# Mutating a minibinder against Methanoculleus acylphosphatase

The target is acylphosphatase from Methanoculleus: MAFTGGAALPGIDKSPAAELMNMAVRVRVRISGLVQGVGFRWAVEDEAQAEGVTGWVRNLPDGRVEAVFEGDEVPVRRMVEFCRRGPARARVDDVEEVREEYSGEFEGFSIRR

The starting minibinder is: SKEKAEKILKEAVEVLKRGITKEAVRMVPNVFFAFKFNGYIEEAKKLIKEVKKVGLSKERIDLLEEDLSN

Structure prediction before any mutation:
Amino acid sequence: MAFTGGAALPGIDKSPAAELMNMAVRVRVRISGLVQGVGFRWAVEDEAQAEGVTGWVRNLPDGRVEAVFEGDEVPVRRMVEFCRRGPARARVDDVEEVREEYSGEFEGFSIRR
Amino acid sequence: SKEKAEKILKEAVEVLKRGITKEAVRMVPNVFFAFKFNGYIEEAKKLIKEVKKVGLSKERIDLLEEDLSN
Repeated sequence: MAFTGGAALPGIDKSPAAELMNMAVRVRVRISGLVQGVGFRWAVEDEAQAEGVTGWVRNLPDGRVEAVFEGDEVPVRRMVEFCRRGPARARVDDVEEVREEYSGEFEGFSIRR
Repeated sequence: SKEKAEKILKEAVEVLKRGITKEAVRMVPNVFFAFKFNGYIEEAKKLIKEVKKVGLSKERIDLLEEDLSN
């Protein structure tokens, strides 16, 4: 009859919110190819809002698109895979992916610069 | 063709008249870039004007204007 009498129930000490914070990640991507002038930033922002991912996306002067994604690991992984496909008129040649230290600094997702 | 582009623009305007819906947000870049890449620059400009009338965010309007000039 161990914990049947009002002891902590399985899972009560681990709230979903606390577990999600422990799984939060930050990933930076740099996307090469025909990726500017094809609606990439619009598509990334729209997808990030749908996934509940925070961060930003911008065009780089060298012709790449750069983004930072913060959020739960699975949604952020989905964002990276979205970037590998790109919108219909893009041709994605490479996605350089760098994991960074989670900061929690973003309140939403935005177009930068 | 030019006639087809004008018909597509009219259809896009009708979607925009219904407000900023998920359909409109998805439709705008699809139509805009179809105009741009087929050389229908005036129709792309007209689409931007219509998008401004319905109150799409300044951020997204700026994206379209930037991409038109590239």

All structures here are computer models, and every effect on binding is predicted from them rather than measured.

The first trial combines E59W and L64M, and predicted binding is far weaker than for the starting design. Binder Glu59 originally hydrogen bonds to the backbone of target Ile111, while binder Leu64 rests against target Trp42. Tryptophan removes a likely repulsion from target Glu45, but adds considerable bulk. The variant has no reliable placement on the target, so neither mutation can be singled out, and the start remains the current lead.

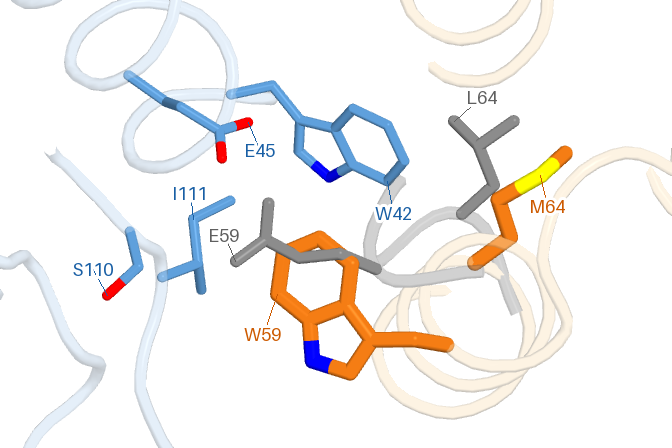
E59W and L64M beside target Trp42, Glu45 and Ile111, with old side chains in gray, new ones in orange and target residues in blue. Each close-up shows one of several predicted models, with close polar atoms joined by dashes; the text goes by what most predictions agree on, which may be fewer bonds.

The R60K and D67Q variant is expected to bind much worse. In the binder's fourth helix, Arg60 lies against target Trp42 and forms salt bridges with Glu45 and Asp46, while binder Asp67 pairs with target Arg41. Lysine keeps the charge but lacks arginine's flat guanidinium group, and glutamine is neutral. Either could undermine the pairing, though the modelled complex is too uncertain to say.

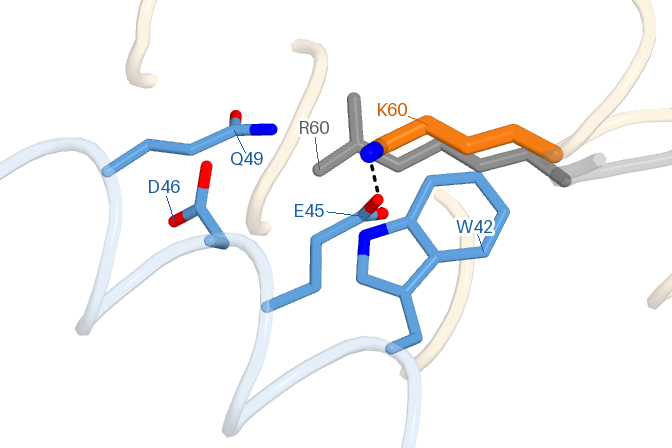
R60K with target Trp42, Glu45, Asp46 and Gln49.

The variant with F37I and L63F binds far worse in the prediction. Binder Phe37, in the second helix, contacts target Val38 and Arg89, and binder Leu63 nestles among target Arg41, Trp42 and Ile111. Both replacements are hydrophobic, so shape may be the problem, but no dependable bound arrangement emerges.

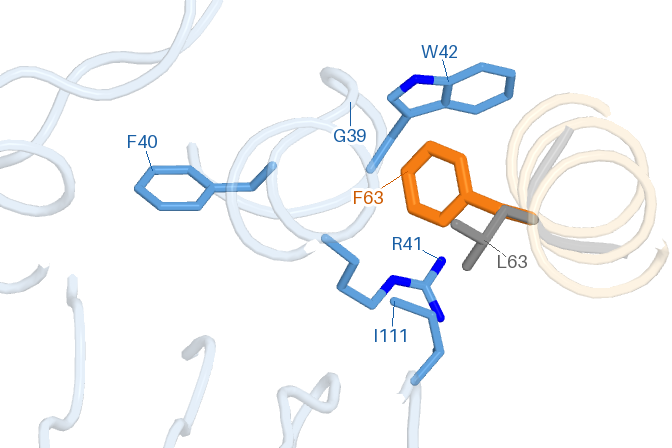
L63F laid onto the earlier design's pose, near target Arg41, Trp42 and Ile111.

The expectation for N70Q is that it strengthens binding. At the binder's C-terminus, Asn70 makes no lasting contact, whereas Gln70 hydrogen bonds to the backbone of target Gly37. An extra methylene probably lets the same amide group reach this loop. The N70Q design becomes the current lead.

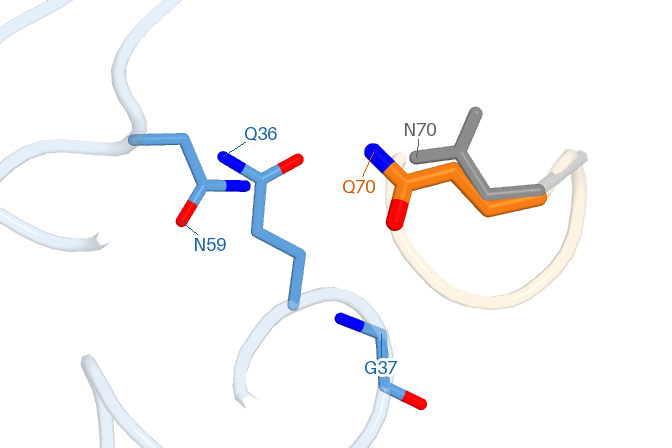
N70Q with target Gln36, Gly37 and Asn59.

For N30H with F37Q, the prediction is weaker binding than the current lead. Binder position 30 goes from no stable contact to just grazing target Arg89. Binder Gln37 stays against Arg89 and adds a hydrogen bond to it, but gives up phenylalanine's contact with target Val38. That hydrophobic loss may outweigh the polar gain, although this trial cannot separate the mutations.

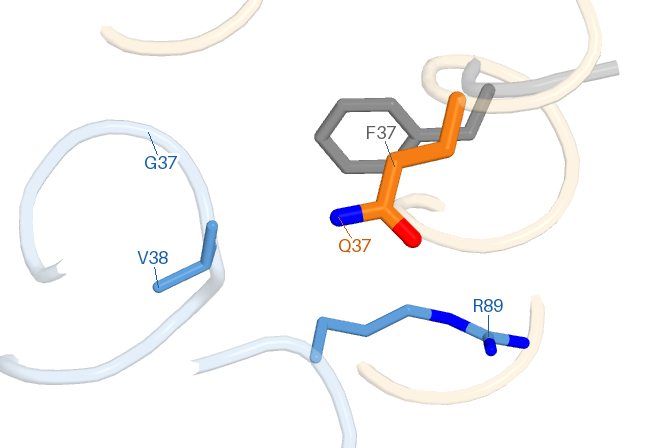
F37Q with target Gly37, Val38 and Arg89.

The F37Q and K45E variant is expected to bind worse. Binder Gln37 hydrogen bonds to target Arg89 without the packing that Phe37 supplies, and binder Lys36 loses its hydrogen bond to the backbone of target Gly37. Position 45, in the binder's third helix, has no regular partner on the target with either charge.

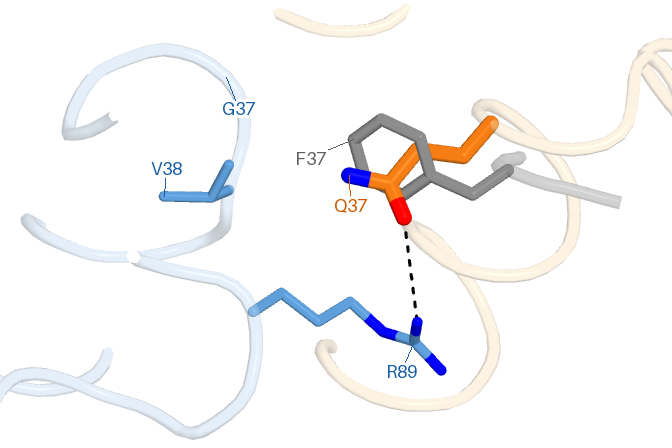
F37Q beside target Gly37, Val38 and Arg89.

The variant with F37Q alone binds worse in the model. Glutamine again bonds to target Arg89, while the Val38 contact and the bond from binder Lys36 to target Gly37 disappear. F37Q is therefore enough to cause a setback in this background, possibly by loosening the hold on that target loop.

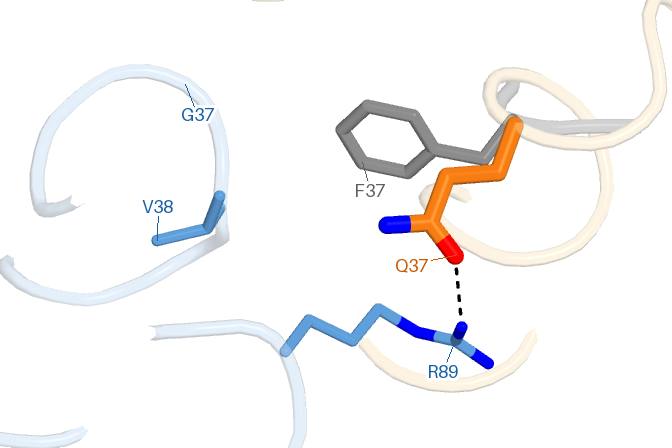
F37Q and the target residues Gly37, Val38 and Arg89.

The forecast for L63E is that it weakens binding greatly. Binder Leu63 offers a nonpolar surface to target Trp42, Ile111 and Arg41. Burying a carboxylate there is probably costly even with an arginine nearby, and the variant cannot be positioned with confidence.

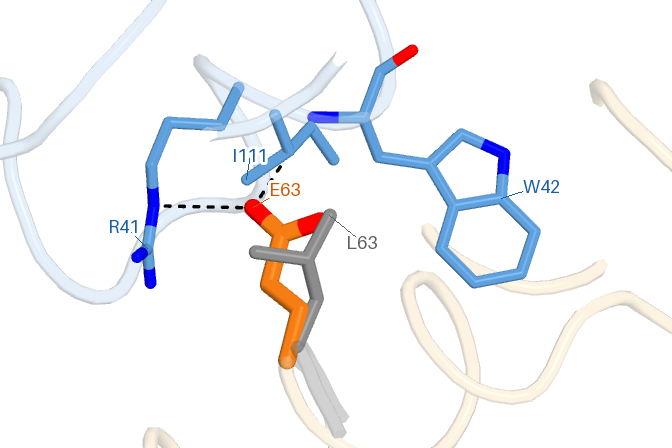
L63E with target Arg41, Trp42 and Ile111.

With Q70D, computed binding weakens relative to the current lead. The binder's last residue loses its hydrogen bond to target Gly37 and finds no replacement. Aspartate is short, like the original asparagine, which supports the idea that reach matters, though its charge may also contribute. Gln70 stays.

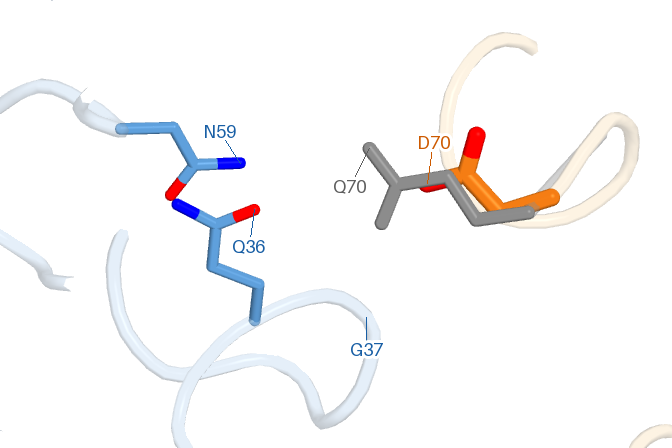
Q70D with target Gln36, Gly37 and Asn59.

The V28M and L63Q variant is expected to bind much worse. Binder Met28 touches target Trp42, as valine does. Binder Gln63 still lies against target Arg41 and Trp42, and even hydrogen bonds to the Trp42 backbone, but loses Ile111. A polar side chain seems a poor substitute for leucine, in keeping with L63E, though methionine may share the blame.

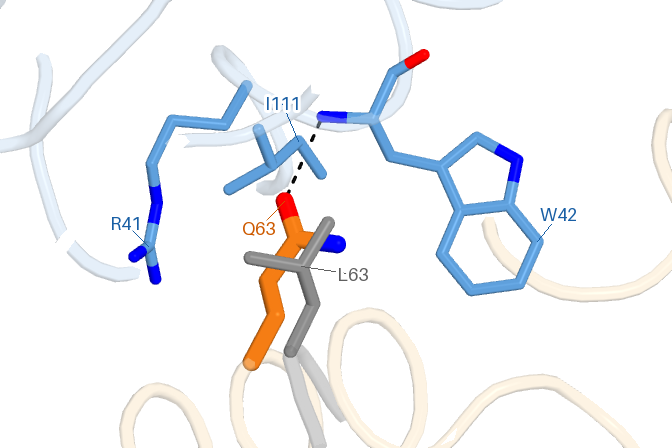
L63Q with target Arg41, Trp42 and Ile111.

The variant carrying R60N and L63E binds far worse in the prediction, with no trustworthy bound arrangement. Asparagine cannot reproduce the salt bridges from binder Arg60 to target Glu45 and Asp46. Since L63E alone is already very damaging, the cost of R60N remains unknown.

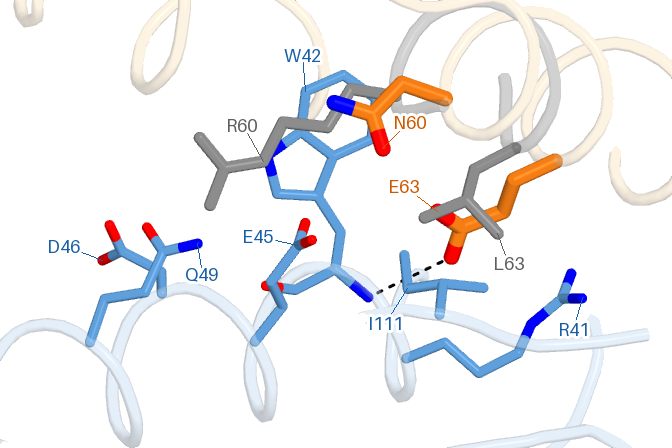
L63E and R60N with target Arg41, Trp42, Glu45, Asp46 and Ile111.

The expectation for K36L is that it weakens binding. Binder Lys36 donates a hydrogen bond to the backbone of target Gly37. Leucine's side chain cannot do this and makes no persistent contact of its own, which plausibly explains the loss.

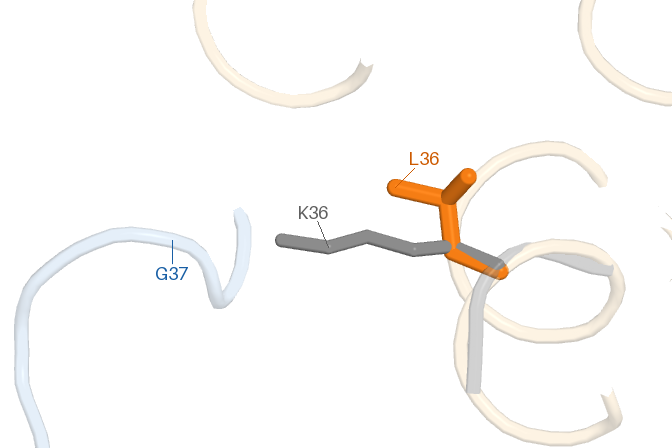
K36L with target Gly37.

For P29V with F37Q, predicted binding is far stronger, and both mutations join N70Q in the current lead. Binder Val29 sits against target Trp42, as proline does, and binder Gln37 touches and hydrogen bonds to target Arg89. Elsewhere, binder Arg26 gains contact with target Asp46, while binder Asp67 loses contact with target Gly37.

Because F37Q alone is unfavorable, adding P29V is what reverses the outcome. Proline lacks a backbone NH and can distort a helix, so replacing it may let the second helix settle better against the target. P29V is not tested alone, leaving open whether Gln37 now helps or is merely tolerated.

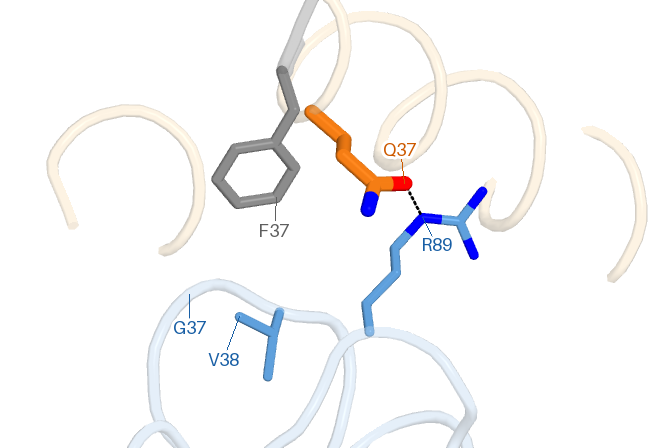
F37Q near target Gly37, Val38 and Arg89.

The S69A variant is expected to bind about as well as the current lead. At this spot near the end of the binder's fourth helix, neither serine nor alanine consistently touches the target, so the hydroxyl appears dispensable. The mutation is not kept.

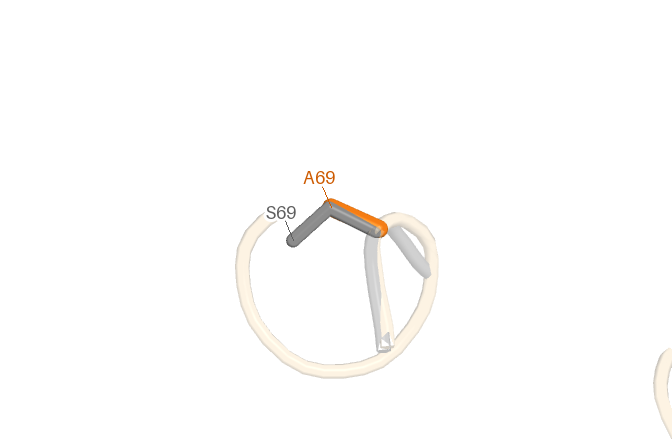
S69A, with no target residue close enough to draw.

The variant combining I8L and S69A binds about equally in the model. Position 8, in the binder's first helix, swaps one hydrophobic side chain for a similar one, and neither site engages the target before or after. The current lead stays.

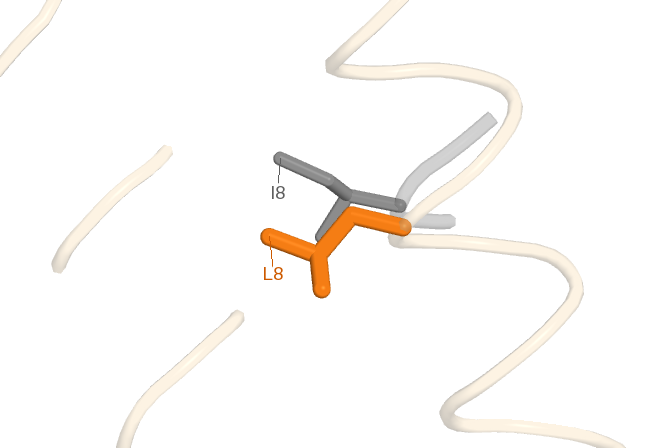
I8L, with no target residue near enough to show.

The forecast for K45E is that it leaves binding essentially unchanged. Binder position 45 remains outside the interface, which probably explains why reversing its charge is tolerated. Binder Arg26 loses its packing against target Asp46 at no evident cost. This mutation is not carried forward.

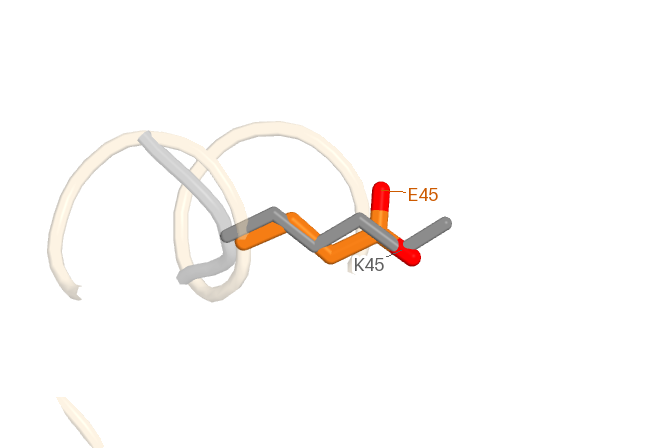
K45E, with no target residue within drawing range.

The best design overall carries P29V, F37Q and N70Q, and is predicted to bind far better than the start, with a confidently modelled interface: SKEKAEKILKEAVEVLKRGITKEAVRMVVNVFFAFKQNGYIEEAKKLIKEVKKVGLSKERIDLLEEDLSQ

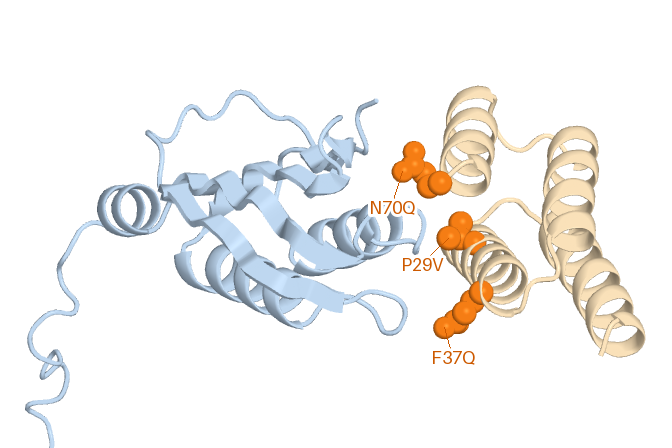
The whole final complex, with the target in pale blue, the binder in pale orange and side chains that differ from the start as orange spheres.

The predictions favor a binder that surrounds target Trp42 with nonpolar surface, here from Val29, Phe33, Leu63 and Leu64, with Phe33 also covering the target's Gly37 to Gly39 loop. Leucine looks best at binder position 63, since every variant with glutamate, glutamine or phenylalanine there fares far worse, although only glutamate is tested alone. At position 29, valine is strongly preferred to proline, at least alongside Gln37.

Around that core, the favored design matches the target's charges. Binder Arg26 and Arg60 pair with target Asp46 and Glu45, while binder Asp62, Glu66 and Asp67 meet the positive patch of target Arg41 and Arg113. Near target Gly37, the predictions favor long polar side chains: Lys36 for its backbone hydrogen bond, and Gln70, which simply rests against the glycine in the final model. They argue against leucine at binder position 36, a shorter side chain at 70, and exchanging Phe37 for glutamine while Pro29 remains. The mutations tried at binder positions 8, 45 and 69 offer no predicted gain.